The target is YbjN, an uncharacterized protein from Escherichia coli, and the binder is an 81-residue minibinder.

Target sequence: MTSLVVPGLDTLRQWLDDLGMSFFECDNCQALHLPHMQNFDGVFDAKIDLIDNTILFSAMAEVRPSAVLPLAADLSAINASSLTVKAFLDMQDDNLPKLVVCQSLSVMQGVTYEQFAWFVRQSEEQISMVILEANAHQLLLPTDDEGQNNVTENYFLH

Starting binder: SRDRGSARARQRRRMLRRLARIFETLRELFEEGEIDAAELERIFRQGQFLFDRIAEGFEDEDVREAAREMRRIERILERLR

Folding the sequences together gives this model.
Amino acid sequence: MTSLVVPGLDTLRQWLDDLGMSFFECDNCQALHLPHMQNFDGVFDAKIDLIDNTILFSAMAEVRPSAVLPLAADLSAINASSLTVKAFLDMQDDNLPKLVVCQSLSVMQGVTYEQFAWFVRQSEEQISMVILEANAHQLLLPTDDEGQNNVTENYFLH
Amino acid sequence: SRDRGSARARQRRRMLRRLARIFETLRELFEEGEIDAAELERIFRQGQFLFDRIAEGFEDEDVREAAREMRRIERILERLR
């Protein structure tokens, strides 16, 4: 409980279980996906990754094509609003633009369960705040079956 | 070094002040016709969920301020039902 551990994925699974937090895994990734974070409009994935002794909590949302420039202009203020949050646009050739909002925790020298629990709770709140703010300013595309009916523009296709 | 309870309280106050501004922005966009009632309610419910988590067990002026902005939106939604 108070021991410092350099966690592997099995430890993270156990710690999420101890937090009472639901997650699922996919065959093609080593991420622990958080379905409750997908209740926010636009969020199509939220997950915890372990990469090179760094825990990464990230949420990804689709950005309305018309909102790419407004969002890009706002990123500096968004990132300045928190000491720990990182937000950026991910612009892939074949996909709609994505807003990635994340926080990380280095575990190279070990962390306790309590430090992980705090990190997860704090990350949920900070990331959700950025997503909510983006939604309030009409920057994100809705997701799921309902979200498909709300798509107003597809600039890939005609 | 920093007190964990004090640091958490400061973080909660910052987040609650951001929520109050978000709710104010939502109300203004609705009043200006920039969003409809369905979008107002949907985003408001998401903000309400986050508010409930941040404000849980926390007695503070910023909780009351955010709650005031929320009540303004609730009154709007009641008139529209």
């Amino acid at each position: 409980m108070t021991s410092l551990v350099v966690p592997g994925l099995d430890t993270l699974r156990q710690w999420l279980d101890d937090l009472g937090m639901s997650f699922f895994e996919c065959d093609n990734c080593q991420a622990l996906h958080l379905p409750h974070m997908q209740n926010f409009d636009g969020v199509f994935d939220a997950k915890i990754d372990l990469i090179d002794n760094t825990i990464l909590f990230s949420a990804m949302a689709e950005v309305r094509p018309s909102a790419v420039l407004p969002l890009a202009a706002d990123l500096s203020a968004i990132n300045a609003s928190s000491l720990t949050v990182k937000a950026f646009l991910d612009m892939q050739d074949d996909n709609l633009p994505k807003l990635v909002v994340c926080q990380s925790l280095s575990v190279m020298q070990g962390v306790t369960y309590e430090q992980f629990a705090w990190f997860v709770r704090q990350s949920e709140e900070q990331i959700s705040m950025v997503i909510l703010e983006a939604n309030a300013h009409q920057l994100l595309l809705p997701t799921d079956d309902e979200g498909q009916n709300n798509v107003t523009e597809n600039y890939f296709l005609h | 070094s920093r007190d964990r309870g004090s640091a958490r309280a400061r973080q909660r106050r910052r987040m609650l002040r951001r929520l109050a501004r978000i709710f104010e922005t939502l109300r203004e966009l609705f009043e200006e016709g920039e969003i409809d009632a369905a979008e107002l309610e949907r985003i408001f419910r998401q903000g309400q969920f986050l508010f409930d988590r941040i404000a849980e067990g926390f007695e503070d002026e910023d909780v009351r301020e955010a709650a005031r902005e929320m009540r303004r939106i609730e009154r709007i939604l009641e008139r529209l039902r």

The site centres on a target helix where hydrophobic Met129 and Leu132 lie among acidic Glu124, Glu125 and Glu133, with a nearby loop carrying Phe40 and Asp41. The binder's first two helices cover this surface with hydrophobic side chains and arginines. Every structure and binding effect here is computed, not measured.

## Step 1: Position 42

Q: Would Arg42→Val help or hurt the interaction with the target?

A: It hurts predicted binding badly. In the binder's second helix, Arg42 rests against target Asp41 and forms a salt bridge with it. Valine is short and uncharged, and with it the binder has no reliably modelled placement, which suggests that the bridge is an anchor. The starting sequence remains the working design.

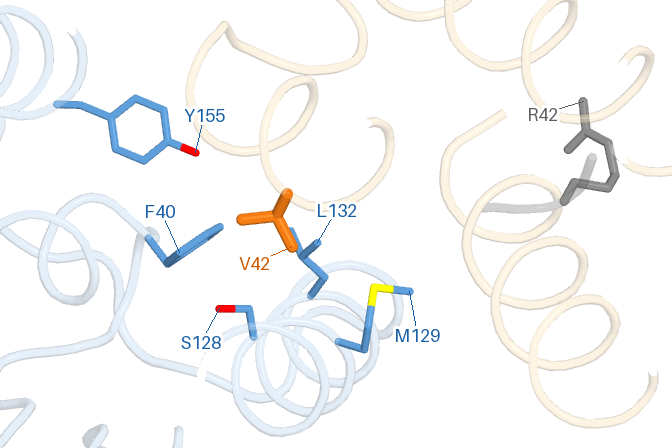
Arg42→Val, with the old binder laid onto the new pose, shows the old side chain in gray, the new in orange and target residues including Phe40, Met129 and Leu132 in blue. These views use one predicted model apiece and draw its polar contacts as dashes; the text counts only contacts that most of the models share.

## Step 2: Position 18

Q: Would dropping Arg18→Ala from the panel mean missing a better binder?

A: No, drop it; predicted binding declines. Arg18, in the binder's first helix, lies across target Met129 and pairs with Glu133. Alanine only grazes Met129 and has no charge, so the cost probably reflects both lost roles.

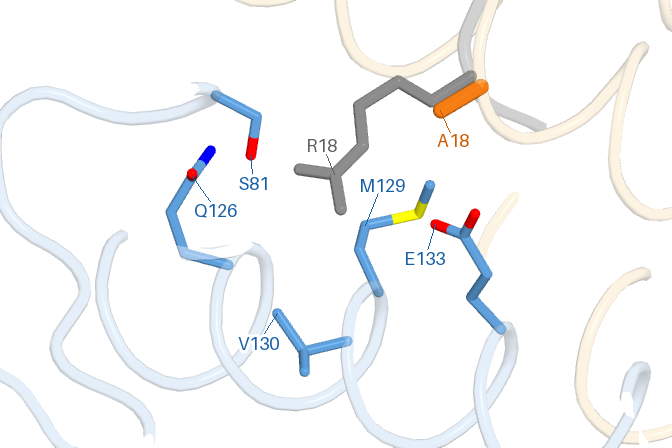
Arg18→Ala is shown with target Gln126, Met129 and Glu133.

## Step 3: Positions 18 and 39

Q: What verdict would you give Arg18→Ala/Glu39→Lys?

A: Neutral; predicted binding is about flat, and the working design stays. Ala18 again loses the bridge to target Glu133. In the second helix, Glu39 has no lasting target contact, whereas Lys39 sits near the like charge of target Arg64; binder Arg42 gains a bridge to target Glu146. Comparison with step 2 suggests that lysine offsets the alanine's cost, though its own contact does not explain how.

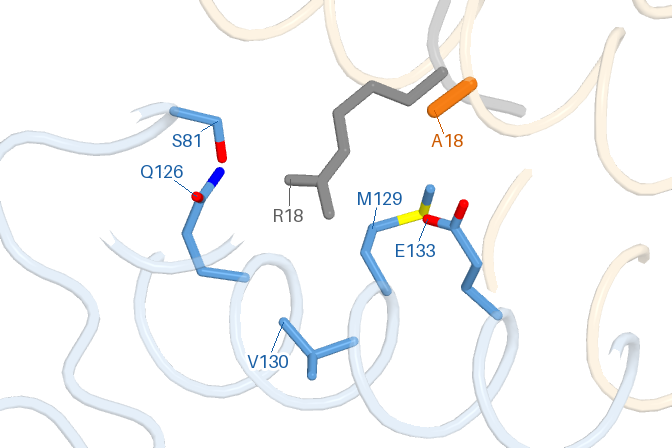
The Arg18→Ala part of this pair appears with target Met129 and Glu133.

## Step 4: Position 46

Q: What does Gln46→Asn do to binding?

A: It enhances predicted binding and enters the working design. Both amides sit against target Phe40 from the second helix, but asparagine, one carbon shorter, also hydrogen-bonds to the backbone of target Asn39 and Asp41. Binder Phe49 now reaches Phe40 too. The shorter side chain seems to fit this loop more snugly.

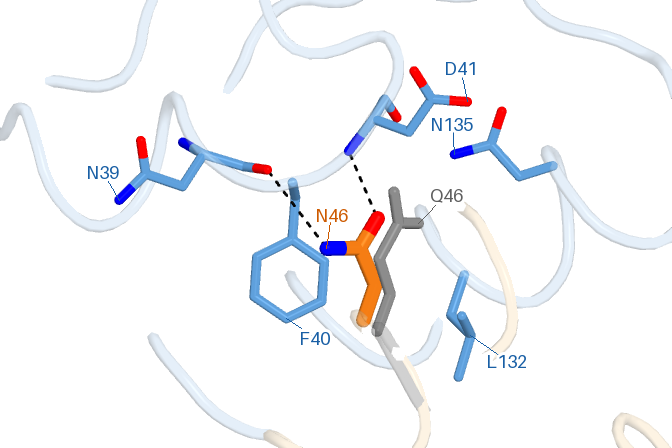
Gln46→Asn is shown with target Asn39, Phe40 and Asp41.

## Step 5: Positions 15 and 18

Q: Would Met15→Arg/Arg18→Ala help or hurt?

A: Neither, really; predicted binding is similar, and the pair is set aside. First-helix Met15 lies against target Glu125 and Met129. Arg15 leaves Met129, bridges to Glu125 and hydrogen-bonds to target Gln122 and Gln126. These polar links may compensate for the bridge to target Glu133 that Ala18 gives up.

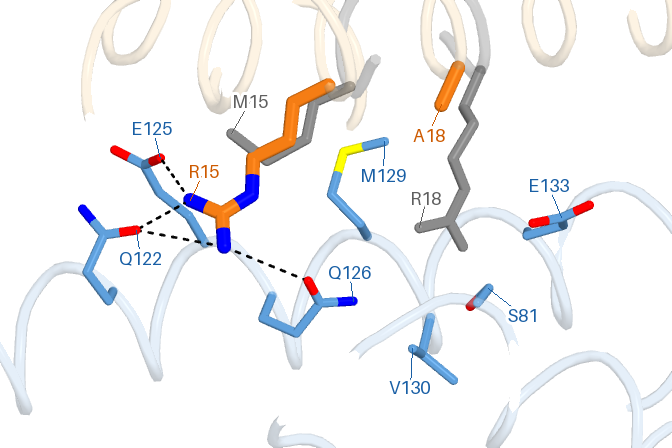
Met15→Arg/Arg18→Ala appears with target Gln122, Glu125, Gln126, Met129 and Glu133.

## Step 6: Positions 46 and 57

Q: If we leave out Asn46→Gln/Gly57→Asn, do we miss a better binder?

A: No, leave it out; modelled binding weakens. Gln46 still touches target Phe40 but trades the backbone hydrogen bonds at Asn39 and Asp41 for one to target Asn135. Binder loop position 57 makes no lasting target contact either way. Undoing step 4 is the likely cost, though Asn57 may contribute.

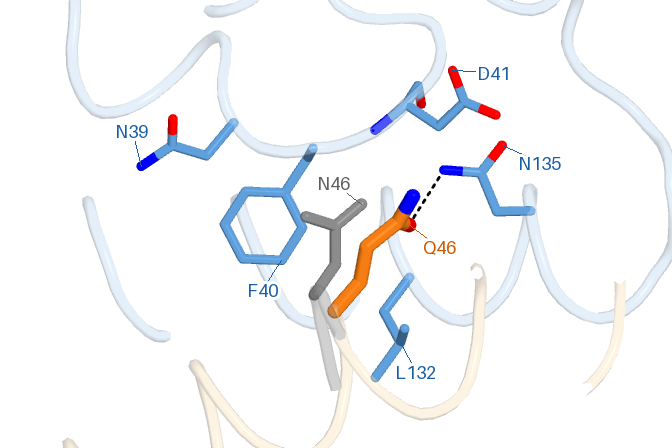
Asn46→Gln is shown with target Asn39, Phe40, Asp41 and Asn135.

## Step 7: Positions 36 and 49

Q: What is your verdict on Asp36→Ser/Phe49→Tyr?

A: Favourable; predicted binding goes up, and both substitutions join the working design. Second-helix Tyr49 leans on target Phe40 as phenylalanine does, and binder loop position 36 has no steady partner before or after. Removing a negative charge may suit this acidic target, but the contacts do not explain the gain, and neither substitution can take sole credit.

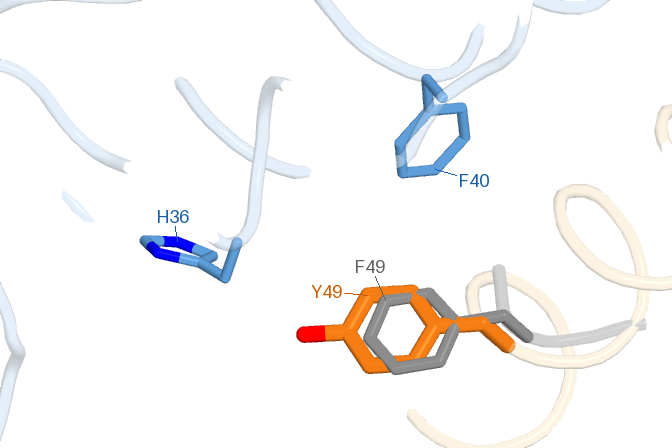
Phe49→Tyr appears with target His36 and Phe40.

## Step 8: Position 42

Q: How does Arg42→Asn affect binding?

A: It impairs predicted binding, so Arg42 stays. Here the arginine bridges to target Asp41 and Asp145, while asparagine only brushes Asn39 and Asp41. Binder Asn46 also loses its hydrogen bond to the Asp41 backbone. Together with the valine result, this suggests that the position needs reach and positive charge.

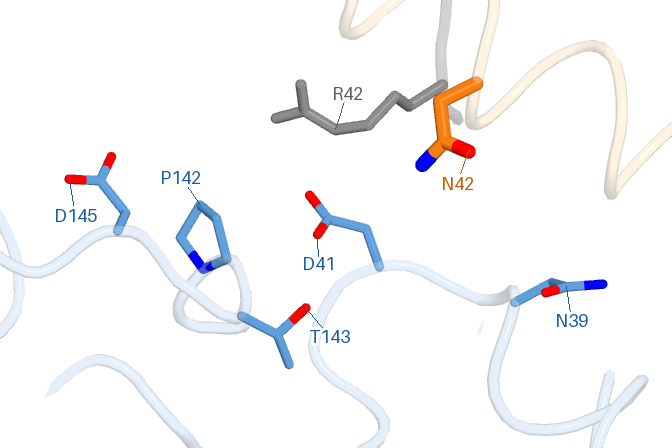
Arg42→Asn is shown with target Asn39, Asp41 and Asp145.

## Step 9: Position 18

Q: Does Arg18→Ser help or hurt the interaction?

A: It hurts, with a large predicted loss, and is discarded. Serine scarcely reaches target Met129 and cannot form the salt bridge to Glu133. Like alanine, it seems unable to replace either arginine's long stem or its charged tip.

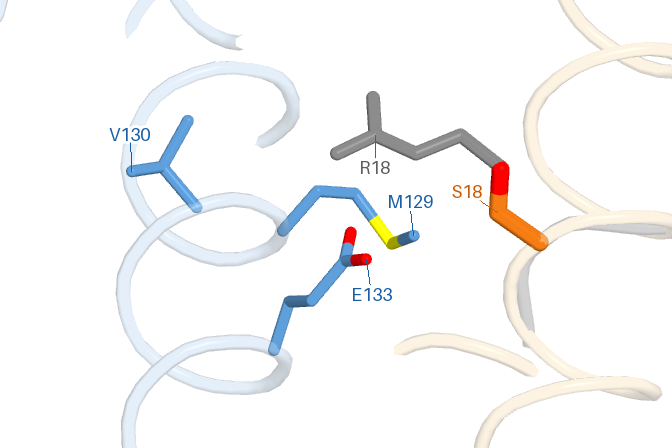
Arg18→Ser appears with target Met129, Val130 and Glu133.

## Step 10: Positions 15 and 43

Q: Would skipping Met15→Arg/Ile43→Leu cost us a better binder?

A: No, it is predicted to bind about the same, and the working design stands. Arg15 keeps methionine's contact with target Met129 while bridging to Glu125 and hydrogen-bonding to Gln122. In the second helix, Ile43 touches target Asn135, and leucine adds Asp41 and Leu132. However, binder Arg8 loses its own bridge to Glu125, so gains and losses may cancel.

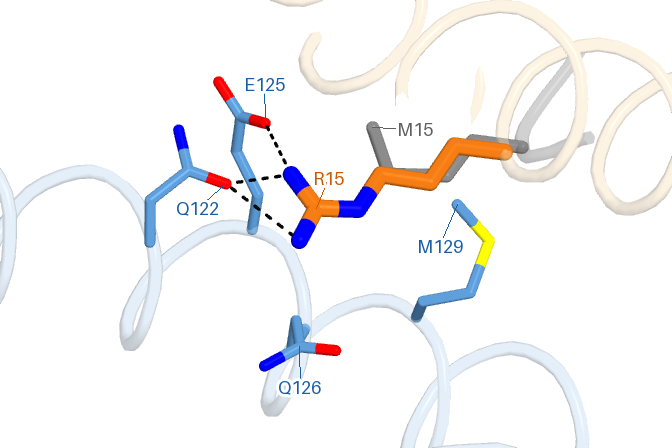
Met15→Arg is shown with target Gln122, Glu125, Gln126 and Met129.

## Step 11: Position 15

Q: How would you judge Met15→Asn?

A: Unfavourable; computed binding goes down, and methionine stays. Asparagine still touches target Met129, but a hydrogen bond replaces methionine's packing against target Glu125. A short polar group probably covers this patch less well than a long, flexible side chain.

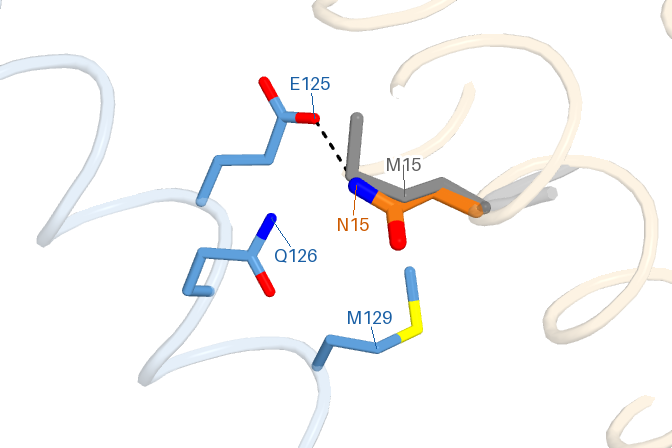
Met15→Asn appears with target Glu125, Gln126 and Met129.

## Step 12: Positions 11 and 25

Q: What does Gln11→Glu/Thr25→Val do to binding?

A: This first-helix pair impairs predicted binding and is not kept. Gln11 hydrogen-bonds to target Gln122, whereas Glu11 bonds to Gln126 and brings negative charge near target Glu125. Val25 settles against target Ala136, which threonine only skims. Repulsion may outweigh the added packing, but the two substitutions are not tested separately.

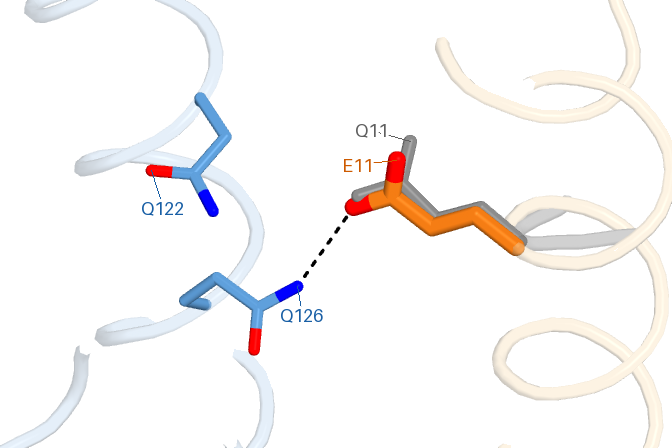
Gln11→Glu is shown with target Gln122 and Gln126.

## Step 13: Position 46

Q: Would Asn46→Gln on its own help or hurt?

A: It hurts predicted binding greatly, so Asn46 stays. Glutamine keeps the contact with target Phe40 and the bond to the Asp41 backbone, and even adds one to target Asn135, so its own contacts do not explain the drop. Farther off, binder Arg8 loses its bridge to target Glu125, and binder Arg53 its packing against Glu124. The extra length may shift how the binder sits.

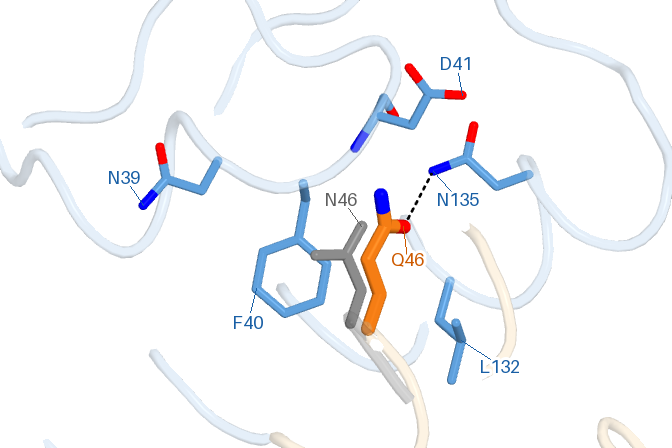
Asn46→Gln appears with target Phe40, Asp41, Leu132 and Asn135.

## Step 14: Positions 15 and 22

Q: If Met15→Lys/Ile22→Leu comes off the panel, do we lose a better binder?

A: No, let it go; predicted binding declines. Lys15 bridges to target Glu125 and hydrogen-bonds to Gln122 but gives up methionine's contact with Met129. First-helix Leu22 meets target Leu132 and Glu133 just as isoleucine does. Binder Arg8 loses its bridge to Glu125, and binder Leu26 leaves target Ala136. These losses may matter, though either substitution could be responsible.

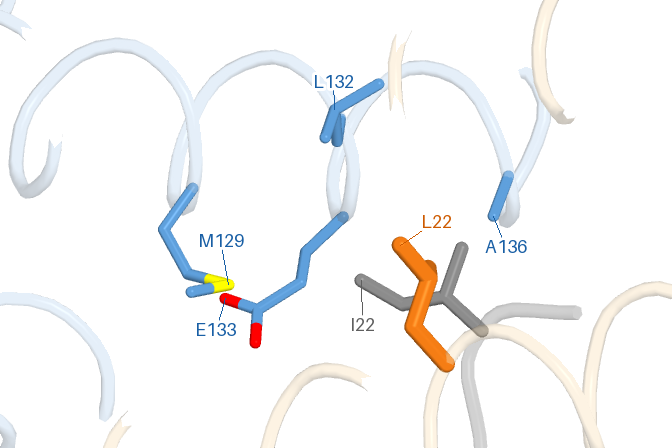
Ile22→Leu is shown with target Leu132, Glu133 and Ala136.

## Step 15: Positions 49 and 53

Q: What verdict does Tyr49→Arg/Arg53→Lys earn?

A: Unfavourable; modelled binding falls, and the working design is unchanged. Arg49 abandons tyrosine's aromatic contact with target Phe40 and hardly reaches Asn39. Further along the second helix, Lys53 keeps the bridge to target Glu124 but loses arginine's packing there and a backbone hydrogen bond with target Arg121. Charge apparently cannot replace close fit, although each substitution's share is unknown.

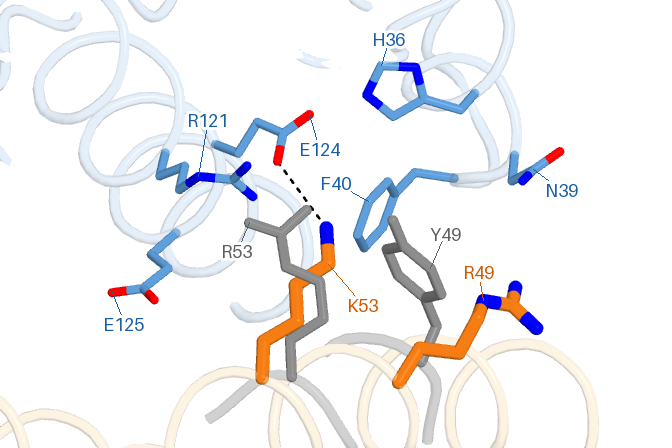
Tyr49→Arg/Arg53→Lys appears with target Asn39, Phe40, Arg121 and Glu124.

## Step 16: Position 39

Q: What effect does Glu39→Lys have on binding?

A: It enhances predicted binding and joins the working design. In this background, Glu39 bridges to target Arg64. Lysine instead bridges to target Asp41, hydrogen-bonds to the Pro142 backbone and lies against Asp144, while binder Ser36 gains hydrogen bonds to Asp144. The positive charge seems to secure these acidic loops. Lysine's contacts differ in step 3, so its role probably depends on the surrounding sequence.

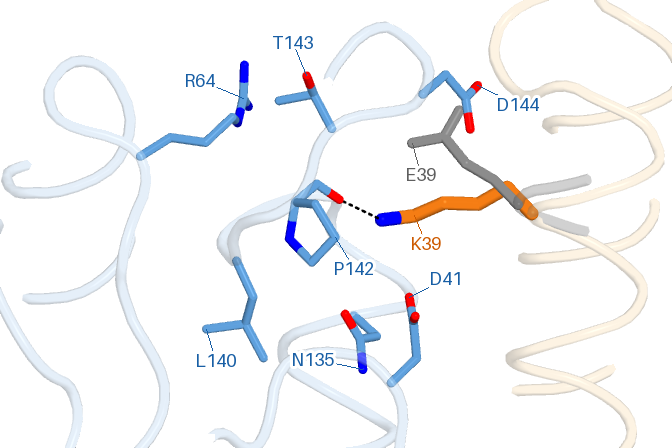
Glu39→Lys is shown with target Asp41, Arg64, Pro142 and Asp144.

## What the target wants

The best design overall carries Asp36→Ser/Glu39→Lys/Gln46→Asn/Phe49→Tyr. It is predicted to bind far better than the start, with a confidently modelled interface.

Final binder: SRDRGSARARQRRRMLRRLARIFETLRELFEEGEISAAKLERIFRNGQYLFDRIAEGFEDEDVREAAREMRRIERILERLR

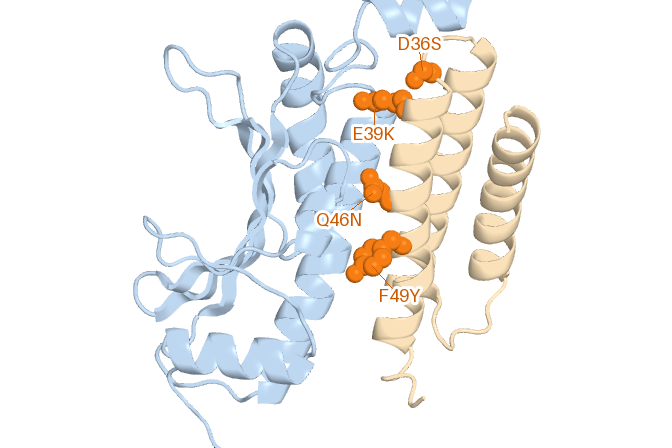
The whole final complex shows the target in pale blue and the binder in pale orange, with side chains that differ from the start as orange spheres.

Along the target helix, the predictions favour hydrophobic cover flanked by positive charge. Binder Met15, Leu19, Ile22 and Leu50 cover target Met129 and Leu132, while binder Arg8, Arg18 and Arg53 pair with target Glu125, Glu133 and Glu124 respectively.

At the target's loops, they favour long, positive side chains at binder positions 39 and 42, both facing target Asp41, and the short amide of Asn46 against the target backbone. Binder Ser36 and aromatic Tyr49 are favoured as a pair, meeting target Asp144 and Phe40 respectively.

The predictions argue against short, neutral residues at binder positions 18 and 42, glutamine at 46 and asparagine at 15. Less certainly, since the evidence comes from pairs, they disfavour an acid at 11, lysine at 15 and loss of the ring at 49. An added hydrogen bond or salt bridge is not enough to expect stronger binding when it displaces packing or another bridge.